Editing an antibody Fv against an N-acetyltransferase domain-containing protein

Target, an N-acetyltransferase domain-containing protein (possibly one domain of it): MLDKSIPYKEVWMKRPLHLPVSKQSLPSGFSFQFYQIGDEKAWGEIESSVLEFEDQNEAAAYFQRTFAPYPEKLAQQMLFVVAPNGEKIATCTAWQKQIHAQNYPLFHWLAVKPEYQGLGVAKALVAHTLMLFQTLMKEEPTVYLHTQTWSHDAISLYEKYDFSLMSHNLNGTVNDDYPTVVQILNKLKT

Starting Fv, numbered sequentially along each chain: VH: QVQLVQSGAEVKKPGASVKVSCKGSGYRFRHYDMHWVRQAPGQRLEWIGEIDPQFKLARYNQKFKGRVTLTVDISASTAYMELSSLRSEDTAVYYCARPGDYTNGMAIWGQGTLVTVSS VL: DVVMTQSPLSLPVTPGEPASISCRSSQSLLNSRGKNLLNWYLQKPGQSPQLLIYGASNRASGVPDRFSGSGSGTDFTLKISRVEAEDVGVYYCMQSLQVPYTFGQGTKVEIK

All structures and binding changes came from a computer model's assessment of each variant, and none was measured.

1. The first design combined heavy-chain Arg28Tyr and Phe55Arg. In the starting Fv, its parent, Arg28 formed salt bridges with target Glu54 and Glu58, while Phe55 lay against target Trp12, Lys97, Leu106, His108 and His146. The result was a poorer predicted binder and was dropped. It could not be placed reliably on the target, so contacts offered no explanation, though an arginine beside target Lys97 may have been repelled.

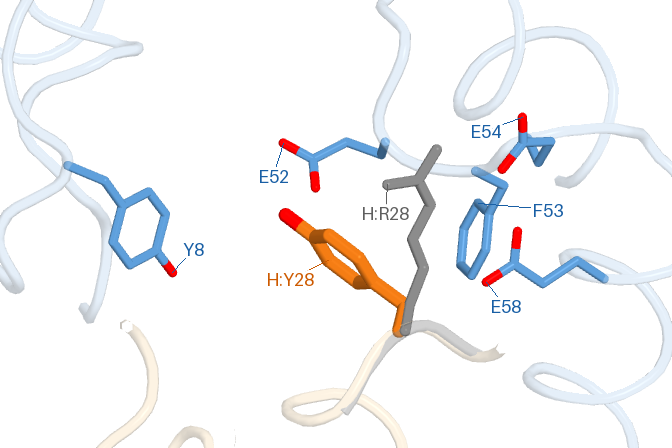
Heavy-chain Arg28Tyr laid onto the parent's pose, with the old side chain gray, the new one orange and target residues, including Glu54 and Glu58, blue. Throughout, dashed lines are the polar contacts of just the one model drawn; the description keeps to bonds found in a majority of the models.

2. Heavy-chain Tyr102Ser changed a CDR-H3 residue that rested on Ala61 and Gln64 of a target helix. This gave a poorer predicted binder, and the tyrosine stayed. The modelled placement was uncertain, but serine was probably too small to cover the helix surface as the ring had.

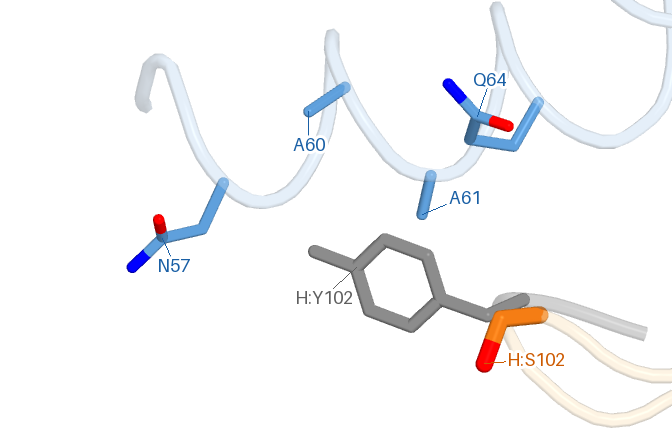
Heavy-chain Tyr102Ser beside target Asn57, Ala60, Ala61 and Gln64.

3. Heavy-chain Gln54Met and Pro99Val came together. Gln54 made a backbone hydrogen bond with target His146, and Pro99 only grazed target Arg65. The design was a far better predicted binder and became the parent. Met54 lightly brushed target Trp12, Tyr62, His108, Trp109 and His146. Val99 packed against target Arg65, whose backbone gained a hydrogen bond from heavy-chain Asn104. A flexible, nonpolar methionine plausibly suited its aromatic surroundings, and replacing proline may have let CDR-H3 settle closer, but neither edit was tested alone.

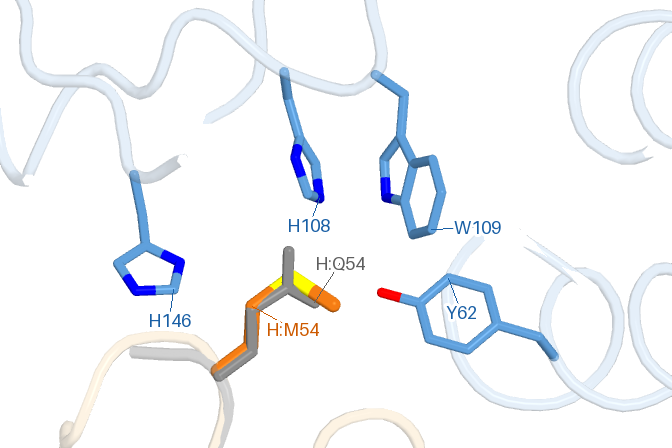
Heavy-chain Gln54Met among target Tyr62, His108, Trp109 and His146.

4. Light-chain Arg33Tyr replaced a CDR-L1 arginine that touched target Pro69 and Pro71 and hydrogen-bonded to the Pro69 backbone. A better predicted binder resulted, and the edit was carried forward. Tyr33 gave up the hydrogen bond but lay along target Pro69, Tyr70 and Pro71, while heavy-chain Leu57 gained contact with target Tyr104. The loop's proline rings likely favored a nonpolar surface over a charge.

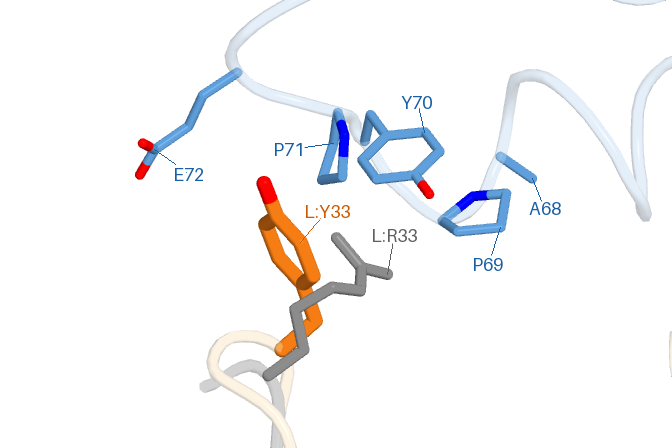
Light-chain Arg33Tyr beside target Pro69, Tyr70 and Pro71.

5. Heavy-chain Tyr32Trp and Val99Tyr enlarged two residues that both leaned on target Arg65. The pair made a far poorer predicted binder and was discarded. Trp32 kept that contact, reached target Ala61 and hydrogen-bonded to target Glu58, but Tyr99 found no lasting partner. Heavy-chain Arg28 also lost its salt bridge to Glu58. The combined bulk may have crowded the space around Arg65.

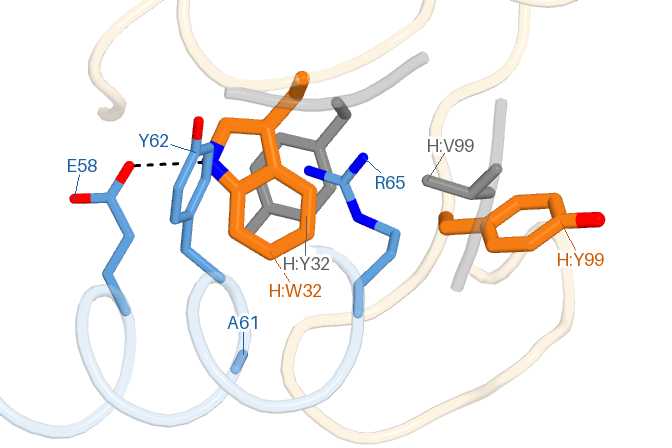
Heavy-chain Tyr32Trp and Val99Tyr near target Glu58, Ala61, Tyr62 and Arg65.

6. Heavy-chain Arg30Gly removed a CDR-H1 side chain that formed a salt bridge with target Glu52. This was a much poorer predicted binder, so the parent stood. Gly30 made no stable contact, heavy-chain Arg28 lost its contact with target Phe53 and its salt bridge to Glu58, and heavy-chain Asp52 stopped packing against target Lys97. Such scattered losses suggested that glycine loosened the loop, beyond simply removing a charge.

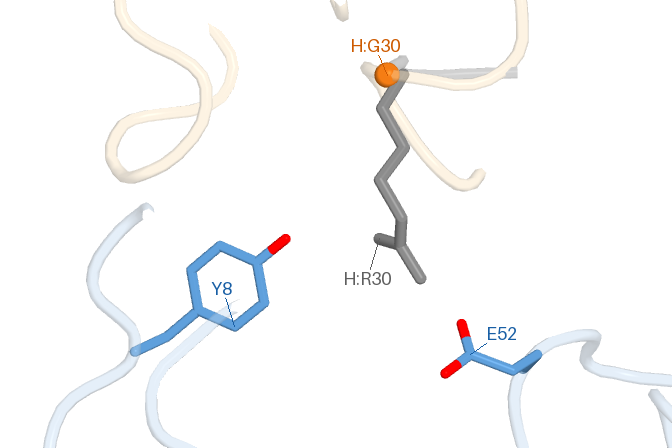
Heavy-chain Arg30Gly with target Tyr8 and Glu52.

7. Heavy-chain Arg30Tyr, Phe55Gln and Leu57Trp were made at once. Arg30 paired with target Glu52, Phe55 covered the strand residues around target Trp12 and Lys97, and Leu57 touched target Lys97, Ile99, Tyr104 and Leu170. The design was set aside as a far poorer predicted binder. No dependable pose emerged, leaving the cause open. A polar residue at 55 or excess bulk at 30 or 57 could each have contributed.

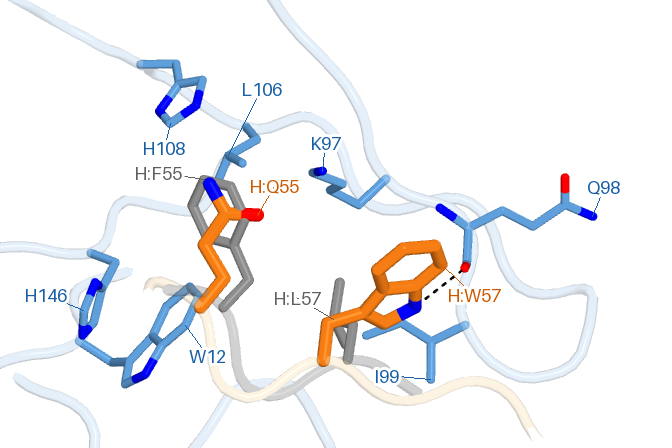
Heavy-chain Phe55Gln and Leu57Trp near target Trp12, Lys97, Ile99 and Leu106.

8. Heavy-chain His31Phe altered a CDR-H1 residue that sat against target Phe53 and Tyr62 and made a backbone hydrogen bond with target Arg65. It yielded a better predicted binder, which took over as parent. Phe31 preserved those interactions and added target Glu58 and Trp109. The larger, less polar ring probably fitted this aromatic cluster more fully in this parent.

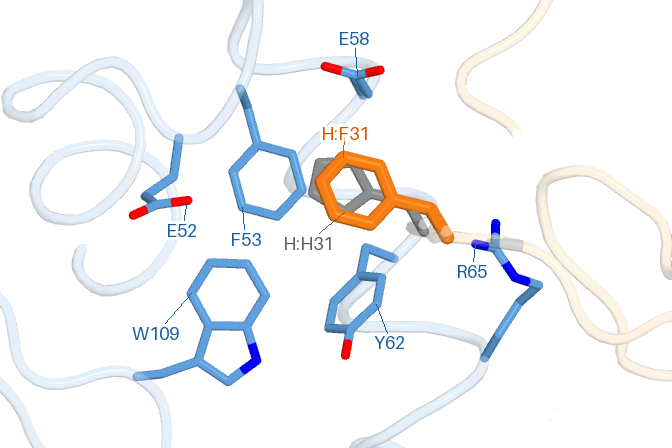
Heavy-chain His31Phe among target Phe53, Glu58, Tyr62, Arg65 and Trp109.

9. Heavy-chain Arg28Thr was paired with Gly100Ala on the same chain. Arg28 had a salt bridge to target Glu58 and a hydrogen bond to the target Glu52 backbone, while Gly100 skimmed target Arg65. Predicted binding was about unchanged, and the parent was retained. Thr28 hydrogen-bonded to Glu58, and Ala100 remained marginal. Heavy-chain Arg30 lost its salt bridge, while heavy-chain Tyr102 gained contacts with target Asn57 and Ala60. Either the gains offset the losses or these salt bridges mattered little.

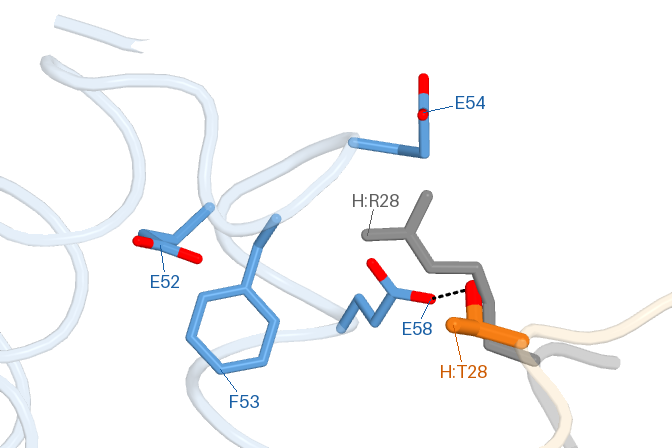
Heavy-chain Arg28Thr beside target Glu52, Phe53, Glu54 and Glu58.

10. This design carried heavy-chain Leu57Lys, Asp101Gly and Tyr102Phe. Leu57 nestled among target Lys97, Ile99, Tyr104, Leu170 and Asn171, Asp101 made a backbone hydrogen bond with target Arg65, and Tyr102 met target Ala61 and Gln64. It proved a far poorer predicted binder and was not kept. Gly101 and Phe102 maintained their predecessors' contacts, whereas Lys57 traded its packing for a hydrogen bond to the target Gln98 backbone. That made the lysine a likely culprit, although glycine could also have loosened CDR-H3.

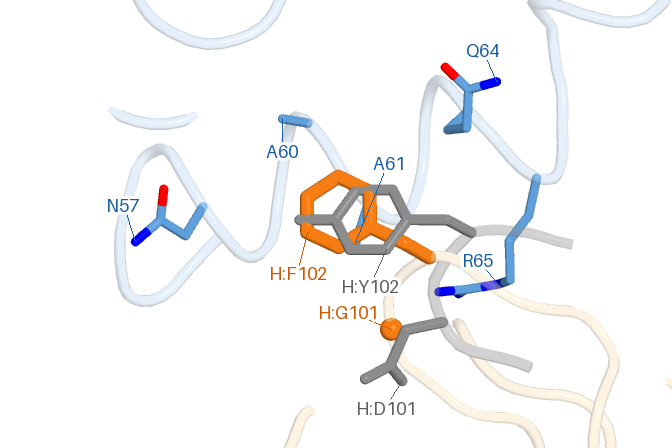
Heavy-chain Tyr102Phe and Asp101Gly along target Ala60, Ala61, Gln64 and Arg65.

11. Heavy-chain Phe55Leu replaced the CDR-H2 ring that contacted target Trp12, Lys97, Leu106, His108 and His146. The outcome was a comparable predicted binder, leaving the parent in place. Leu55 held all those partners except His108, and heavy-chain Arg28 gained a salt bridge with target Glu54. A hydrophobic side chain apparently sufficed here without being aromatic.

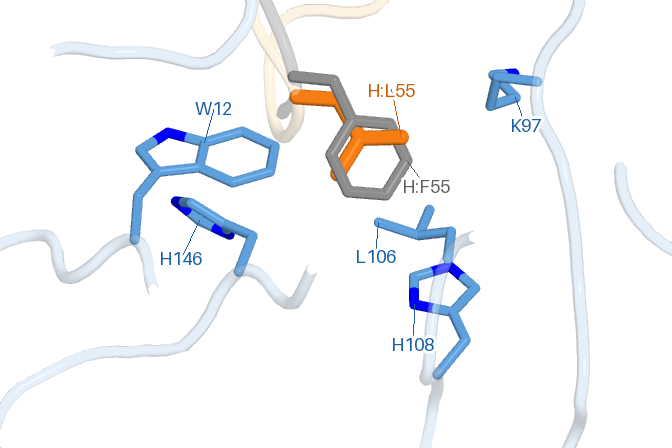
Heavy-chain Phe55Leu with target Trp12, Lys97, Leu106, His108 and His146.

12. Heavy-chain Leu57Thr and Gly100Trp changed the leucine lying among target Lys97, Ile99, Tyr104, Leu170 and Asn171 and the glycine at the edge of target Arg65. Together they produced a far poorer predicted binder, and neither was adopted. Thr57 retained only Ile99, Trp100 made just glancing contact with the target helix, and the antibody shifted on the target. Lost packing at 57, crowding at 100 or both may have been responsible.

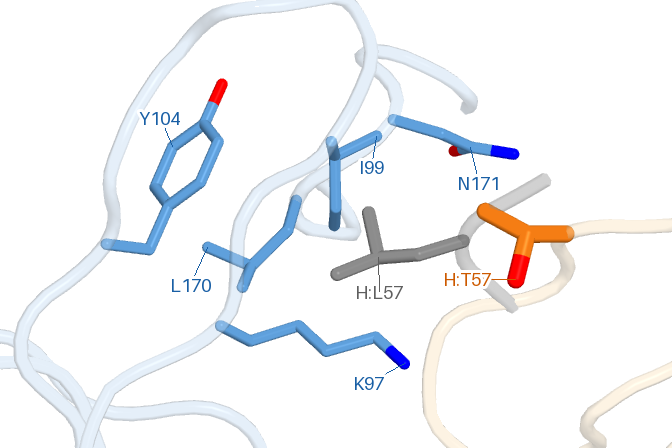
Heavy-chain Leu57Thr near target Lys97, Ile99, Tyr104, Leu170 and Asn171.

13. Heavy-chain Arg28Thr and Phe55Leu were joined by light-chain Tyr33Leu. In the parent, Arg28 engaged target Glu52 and Glu58, Phe55 covered the patch around target Trp12, and Tyr33 touched target Tyr70, Pro71 and Glu72. The combination was a better predicted binder and became the parent. Thr28 hydrogen-bonded to Glu58, Leu55 rested on target Trp12 and Lys97, and Leu33 met target Pro69 and Pro71. Both heavy-chain edits had appeared in neutral designs, hinting that leucine suited the prolines, but the gain could have required the combination.

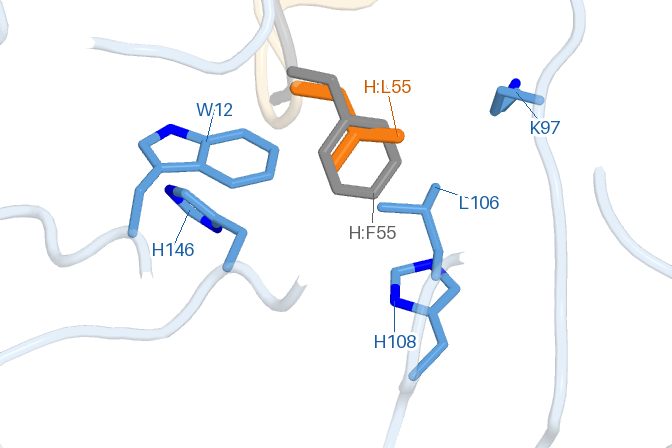
Heavy-chain Phe55Leu beside target Trp12, Lys97 and Leu106.

14. Heavy-chain Thr28His exchanged the threonine that hydrogen-bonded to target Glu58. It was a similar predicted binder, so threonine remained. His28 kept the bond and added packing against target Glu54 and Glu58, while heavy-chain Arg59 lost touch with target Ile99. A hydrogen-bond donor for Glu58 seemed to be enough at this position.

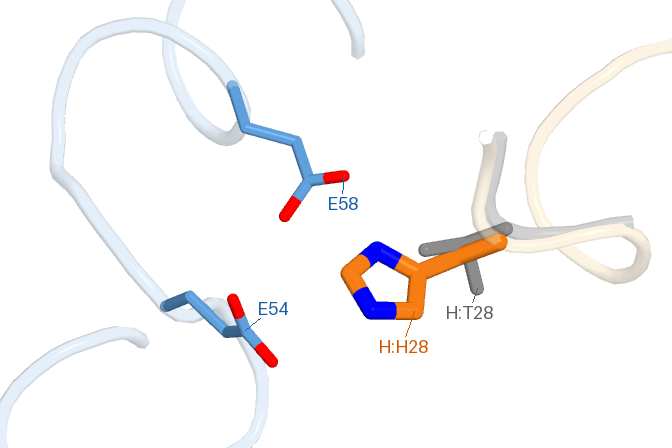
Heavy-chain Thr28His with target Glu54 and Glu58.

15. Heavy-chain Phe31His restored the starting residue where phenylalanine touched target Phe53, Glu58, Tyr62 and Trp109. Predicted binding stayed about level, and the parent was unchanged. His31 lost Trp109 but hydrogen-bonded to Glu58, and heavy-chain Arg30 regained its salt bridge with target Glu52. These polar contacts may have compensated, suggesting that phenylalanine's earlier advantage depended on the surrounding sequence.

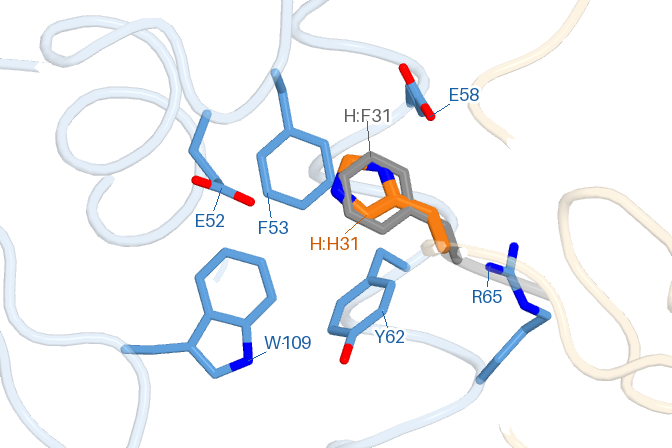
Heavy-chain Phe31His among target Phe53, Glu58, Tyr62 and Trp109.

16. Heavy-chain Leu55Asn and Ala58Val both fell in CDR-H2, where Leu55 pressed on target Trp12 and Lys97 and Ala58 scarcely reached target Ile99 and His100. The design came out a poorer predicted binder and was dropped. Both new residues made only faint contact, and heavy-chain Arg59 no longer packed against Ile99. Polar asparagine was probably a weak substitute for leucine, though the valine's effect was not separated.

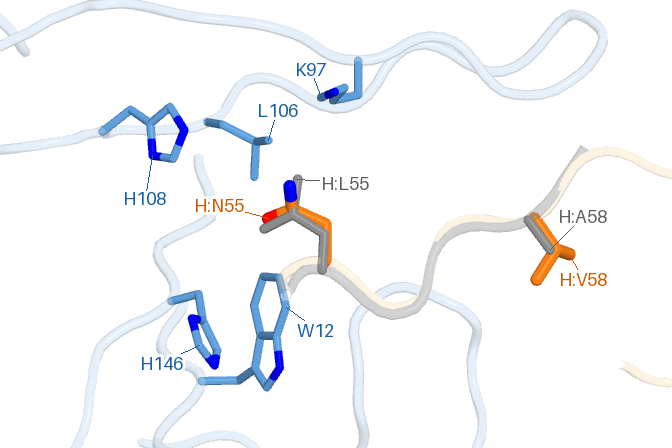
Heavy-chain Leu55Asn and Ala58Val with target Trp12, Lys97 and Leu106.

Design 13 was the best overall and a far better predicted binder than the start. It carried heavy-chain Arg28Thr, His31Phe, Gln54Met, Phe55Leu and Pro99Val, plus light-chain Arg33Leu.

Final sequence: VH: QVQLVQSGAEVKKPGASVKVSCKGSGYTFRFYDMHWVRQAPGQRLEWIGEIDPMLKLARYNQKFKGRVTLTVDISASTAYMELSSLRSEDTAVYYCARVGDYTNGMAIWGQGTLVTVSS VL: DVVMTQSPLSLPVTPGEPASISCRSSQSLLNSLGKNLLNWYLQKPGQSPQLLIYGASNRASGVPDRFSGSGSGTDFTLKISRVEAEDVGVYYCMQSLQVPYTFGQGTKVEIK

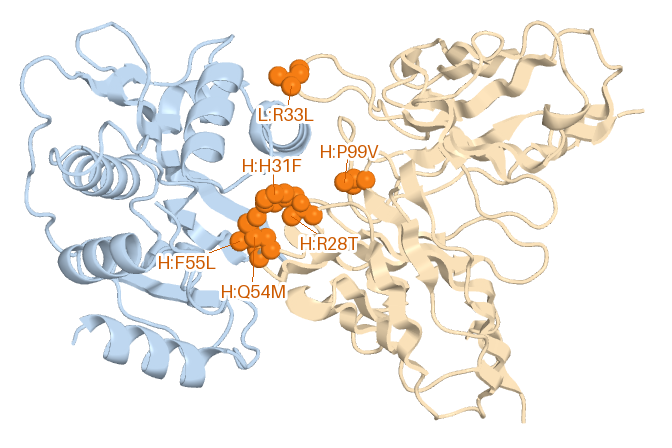
The final complex, with the target pale blue, the antibody pale orange and side chains that differ from the start as orange spheres.

Against this target, the predictions favored nonpolar side chains of fitting size. On the heavy chain, that meant leucine or phenylalanine at 55 and leucine at 57 over the target strands bearing Trp12, Lys97 and Ile99. It also meant Met54 near target Trp109 together with Val99 against target Arg65. The target helix was best served by heavy-chain rings: Tyr32, Tyr102 and phenylalanine or, depending on context, histidine at 31. At light-chain 33, leucine or tyrosine was favored over arginine against the target's prolines.

Among polar contacts, heavy-chain 28 appeared to need only a hydrogen-bond donor for target Glu58. Heavy-chain Asp52 and Lys56 paired with target Lys97 and Glu10 in both the starting and final designs, though neither was edited. The predictions disfavored glycine at heavy-chain 30 and serine at 102. On the less certain evidence of combined edits, they also argued against polar or charged residues at heavy-chain 55 and 57, and against added aromatic bulk at 32, 57, 99 and 100.